Shaping a nanobody against a Vulgatibacter DUF2203 protein

A leucine sits on a loop of the DUF2203 domain-containing protein from Vulgatibacter, a greasy side chain right beside a run of mostly acidic residues. That loop and the neighbouring strands form the site for our binder, a nanobody. Every structure and binding effect here is a model's prediction, and none comes from an experiment.

Target sequence: MPSRLFSQSEANSLVPTLQLSFATISEMRSGVEELLADLASGDPTRIAGILRGEEPVPPGEEPRIEKLQSLIVELGEAVESVVAQGVIIQELDPGMVDFPSLFDGRVVLLSWQYGEHAVEYFHELDDGFESRAPLPDAHPVLH

Starting nanobody: DVQLQASGGGSVQAGGSLRLSCVASQNISRLQSVGWYRQVPGSQRERVALILGELIDYAGSVEGRFTISRDNAKNSIYLQMNNLKPEDSAVYYCRARKSKIYWGQGTQVTVSS

Numbering runs sequentially along each chain, with no antibody scheme. At the start, the binder's R47, L50, L55 and D57 surround that leucine, the target's L125. Each step applies mutations to the running best nanobody.

In CDR2, L52 rests against the target's I88 and L109, and D57 against its L125. Would you expect L52->F with D57->T to help the binder engage? No, the pair is predicted to hinder engagement. No reliable pose emerges to explain why.

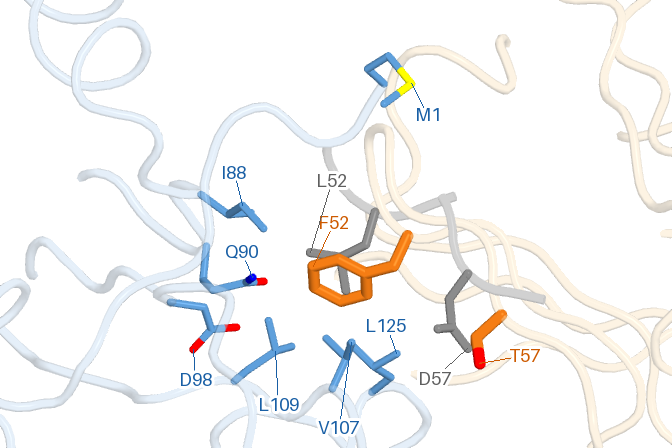
L52->F and D57->T near the target's I88, L109 and L125, with old side chains gray, new ones orange and target residues blue. Each close-up shows one of several predicted models, with close polar atoms joined by dashes; the discussion ignores those that don't recur across predictions.

L55, also in CDR2, touches the target's P2 and L125. Does L55->F reduce affinity? No, predicted affinity increases, and this becomes the running best. F55 lies against the target's I88, P100 and V107, a nonpolar patch that a broad ring probably covers better. Elsewhere, the binder's Y37 meets the target's D126, and its L52 leaves the target's L109.

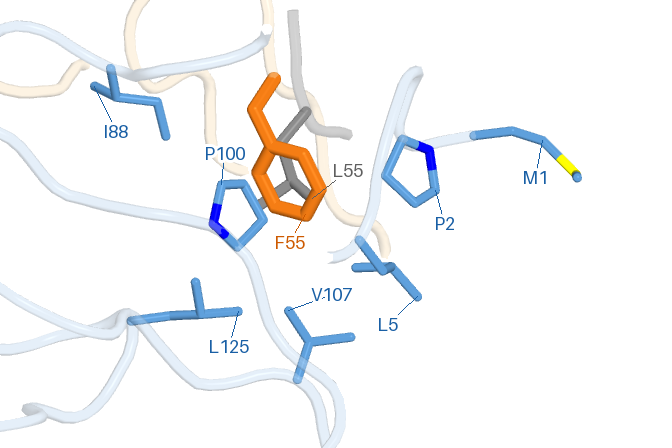
L55->F with the target's P2, I88, P100, V107 and L125.

R97 in CDR3 lies along the target's D127 and G128 and forms a salt bridge with its E130. Would binding be better or worse after R97->F, together with F55->L at the nonpolar patch? Far worse, the model says, and it cannot place the binder reliably. Undoing the earlier gain and removing a charge pair may both contribute.

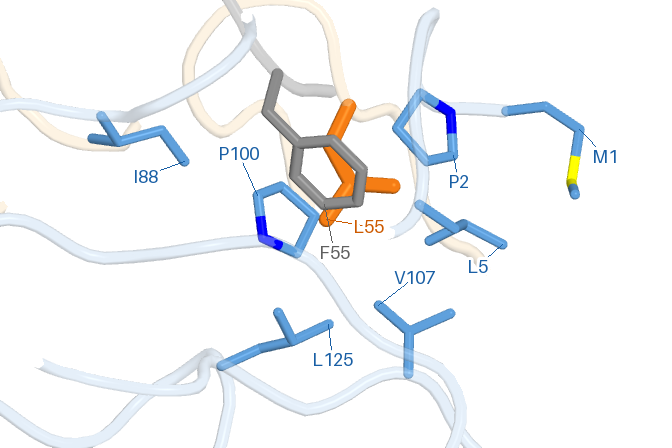
F55->L with the target's I88, P100 and V107.

E54 in CDR2 touches the target's V83, and R95 in CDR3 hydrogen-bonds to the backbone of its D126. Would you regret ordering E54->Y and R95->Y along with F55->I and R97->I? Probably, since predicted binding gets much worse. The pose is uncertain, and no one mutation can be blamed.

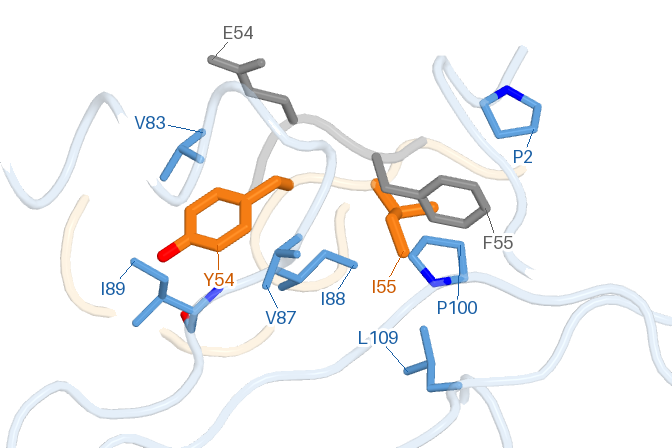
F55->I and E54->Y laid onto the earlier pose, near the target's V83, I88 and P100.

The binder's L52 and F55 share the target's I88, while its D57 and R95 hold the leucine's loop. Should L52->A, F55->L, D57->M and R95->E help engagement? No, they are expected to hinder it severely. There is no trustworthy pose, though a glutamate facing an acidic loop could well be repelled.

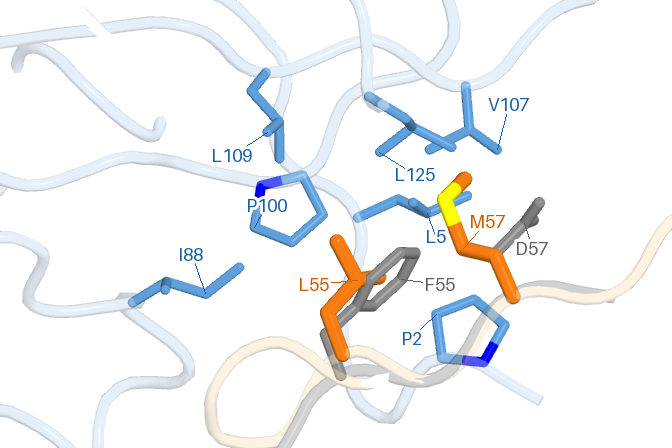
F55->L and D57->M laid onto the earlier pose, near the target's I88, V107 and L125.

Q32 in CDR1 leans on the target's Q90, while K100 in CDR3 has no lasting contact. Do Q32->K and K100->G reduce affinity? No, modelled affinity rises, and both are carried forward. K32 forms a salt bridge with the target's E91, a plausible cause, although the glycine's share is not separated out.

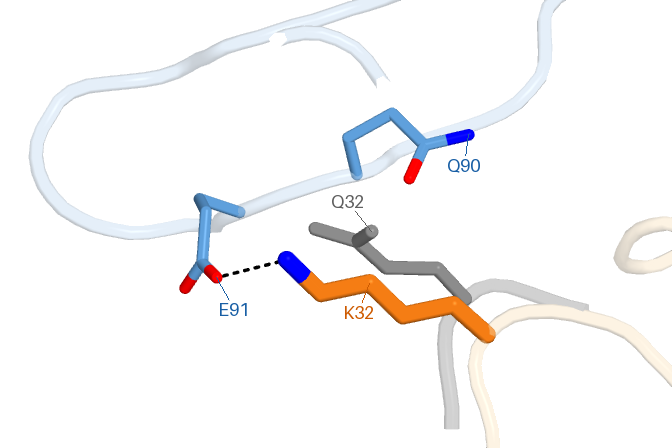
Q32->K with the target's Q90 and E91.

F55 now also reaches the target's S3 and L5, and R97 adds a hydrogen bond to the backbone of the target's D126. Would binding be better or worse after F55->M and R97->N? Much worse, by prediction. M55 keeps the target's I88 and P100 but trades S3, L5 and V107 for P2 and L125. The short, neutral N97 only grazes the loop, without the salt bridge or hydrogen bond. Either loss could matter.

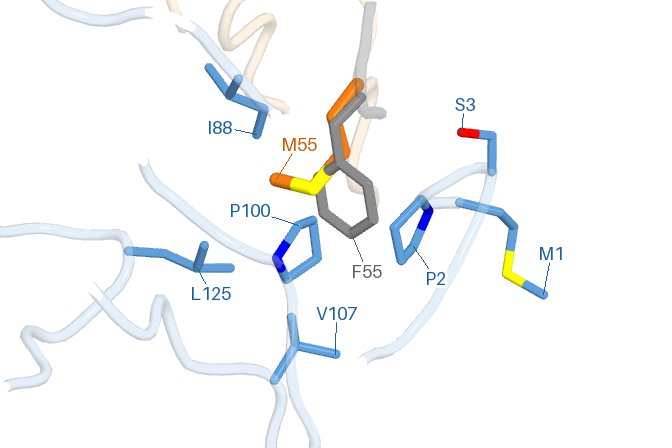
F55->M with the target's P2, I88, P100 and L125.

L52 sits against the target's I88. Is L52->I a mutation you would regret ordering? Not really, as computed binding is about the same, though the running best keeps leucine. I52 touches the same residue, so the spot seems to accept either branching pattern.

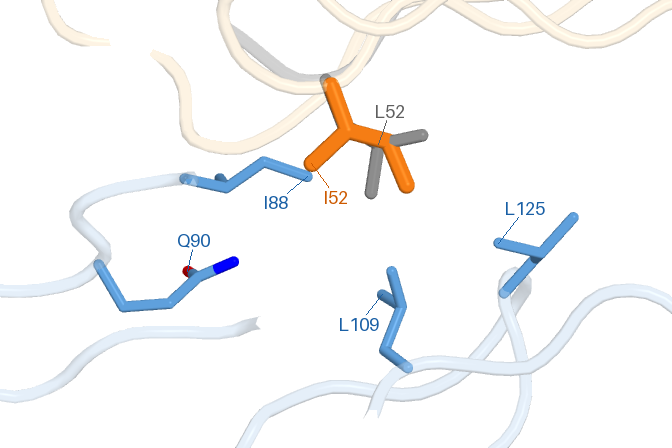
L52->I with the target's I88, Q90, L109 and L125.

V34 in CDR1 and I101 in CDR3 make no stable contact, while L52 and E54 touch the target's I88 and V83. Would you expect V34->I, L52->I, E54->N and I101->V to help? Yes, the model favors them, and all join the running best. I52 touches the target's I88 and L125, N54 brushes its S3 and V83, and K32 gains a hydrogen bond to its Q90 backbone. I34 and V101 still lack steady contacts. Since L52->I alone was neutral, the gain presumably involves the other mutations, perhaps by adjusting the binder's loops.

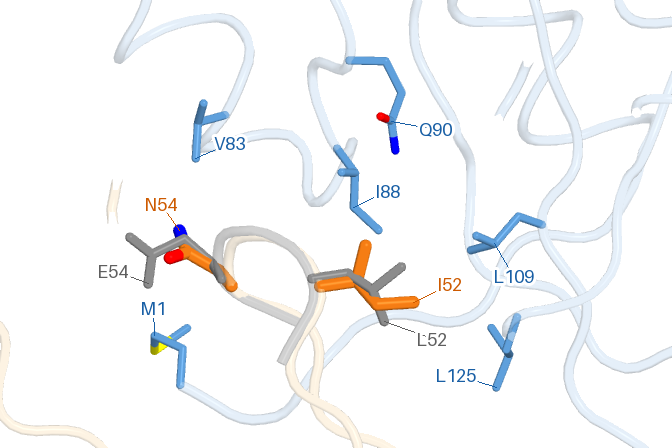
L52->I and E54->N with the target's V83, I88 and L125.

K32 now holds the target's Q90 and E91, and F55 covers the nonpolar patch, while N54 and V101 touch little or nothing. Do K32->Q, N54->A, F55->L and V101->I reduce affinity? Yes, predicted affinity falls sharply. Without a dependable pose, the lost ring and charge are only suspects.

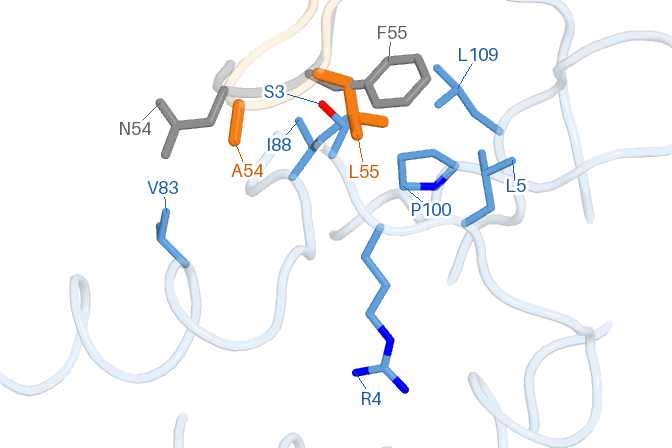
F55->L and N54->A laid onto the earlier pose, near the target's S3, L5, V83 and I88.

D57 flanks the target's L125. Would the binder do better or worse after D57->G? Worse, according to the model. G57 makes no steady contact, although the binder's F55 now reaches that leucine. The aspartate probably supplies useful packing, and glycine may also loosen the backbone.

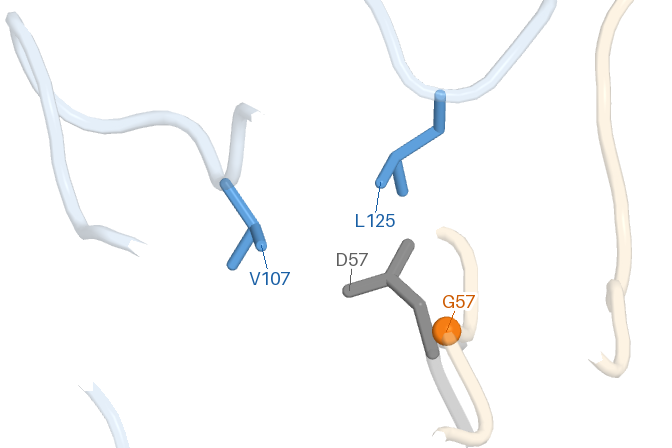
D57->G with the target's V107 and L125.

I52 lies against the target's I88 and L125, and R97 grips the acidic loop. Would you regret ordering I52->E with R97->H? Probably, because computed binding is far worse. E52 keeps the target's I88 and hydrogen-bonds to its Q90, but brings a negative charge close to its D98. H97 only skims the loop, and K32 loses its backbone hydrogen bond. Repulsion and the missing salt bridge to the target's E130 are both likely costs.

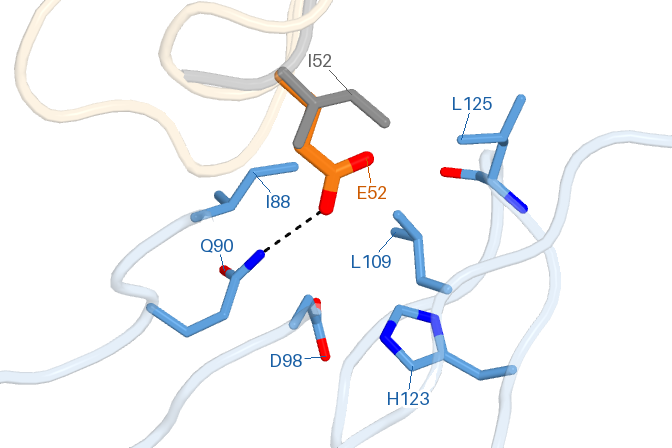
I52->E with the target's I88, Q90, D98 and L125.

D57 and R97 meet opposite ends of the target's stretch from L125 to E130. Would you expect D57->S with R97->H to aid engagement? No, they are predicted to hinder it. Both new side chains make only glancing contact, and K32 loses its bonds to the target's Q90 and E91. Histidine, shorter and mostly uncharged, looks like a poor substitute for arginine, but the serine may share the blame.

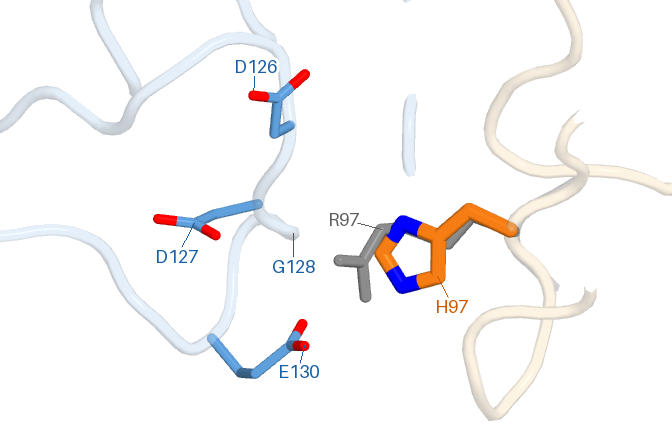
R97->H with the target's D126, D127, G128 and E130.

R95 bonds to the backbone of the target's D126, next to the leucine that D57 touches. Do D57->S and R95->K reduce affinity? Yes, modelled affinity decreases. K95 preserves its hydrogen bond, but S57 hardly reaches the target's L125, and K32 loses its backbone bond. Thinner packing at 57 would fit the glycine result, though it does not clear the lysine.

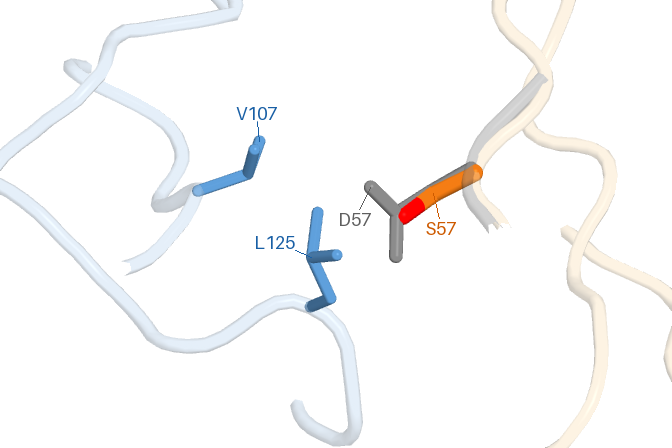
D57->S with the target's V107 and L125.

L50 in CDR2 touches the target's L125, and N54 lightly brushes its S3 and V83. Would binding be better or worse after L50->V and N54->S? Neither, as the prediction is similar, and the running best stands. S54 remains marginal and V50 falls out of contact, which suggests that the packing at 50 is dispensable.

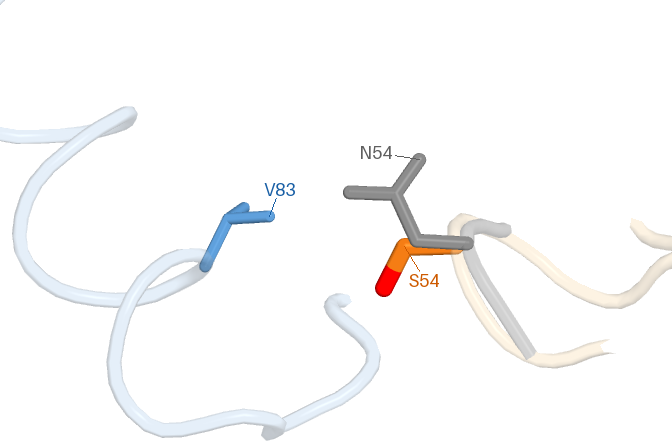
N54->S with the target's V83.

With L50 on the target's L125 and F55 on the nonpolar patch, would you regret ordering L50->F and F55->Y? Not really, since expected binding hardly moves, and neither is kept. F50 touches the target's L125 and D126, while Y55 covers most of the patch, exchanging I88 for L125. K32 loses its backbone bond. Either ring seems to suit 55, although gains and losses could be cancelling.

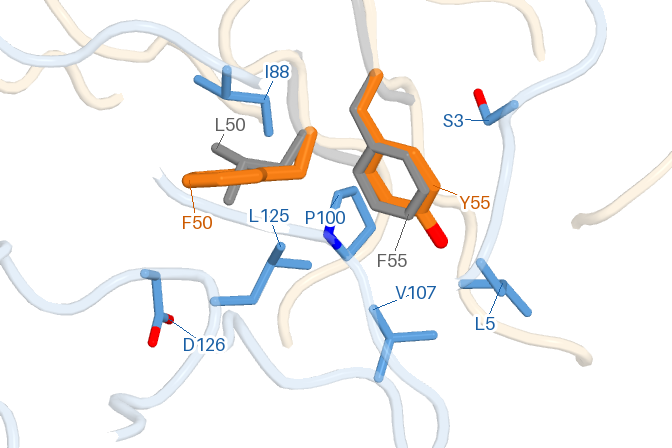
F55->Y and L50->F with the target's L5, P100, V107, L125 and D126.

The overall best design comes from the ninth step and carries Q32->K, V34->I, L52->I, E54->N, L55->F, K100->G and I101->V. It is predicted to bind far better than the start, and its interface is modelled with confidence.

Final nanobody: DVQLQASGGGSVQAGGSLRLSCVASQNISRLKSIGWYRQVPGSQRERVALIIGNFIDYAGSVEGRFTISRDNAKNSIYLQMNNLKPEDSAVYYCRARKSGVYWGQGTQVTVSS

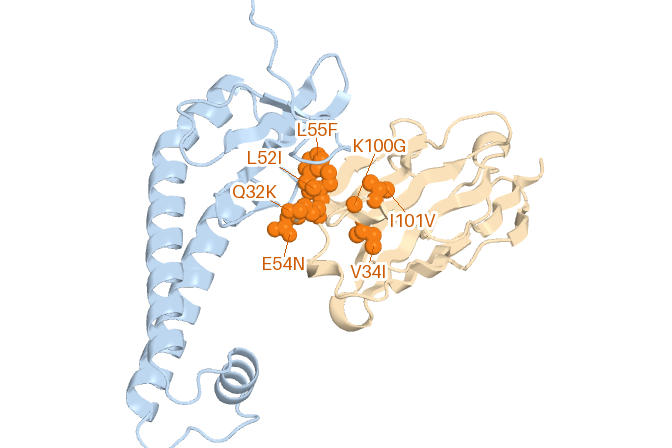
The whole final complex, with the target pale blue, the binder pale orange and side chains that differ from the start as orange spheres.

The predictions favor an aromatic ring at binder position 55, over the target's L5, I88, P100 and V107. Phenylalanine there is the only gain traced to a single mutation. Around the target's I88 and L125, they favor leucine or isoleucine at 52 and keeping aspartate at 57. They also favor positive side chains facing the target's acids: K32 toward E91, and R95 and R97 along the loop from D126 to E130, though these were changed only alongside other mutations. The binder's framework residues Y37 and R47 also hold the target's D126, but were never varied. Positions 50 and 54 appear more forgiving. The models argue against losing the ring at 55 or shrinking 57 and, less directly, against acids at 52 or 95 and against replacing the arginine at 97.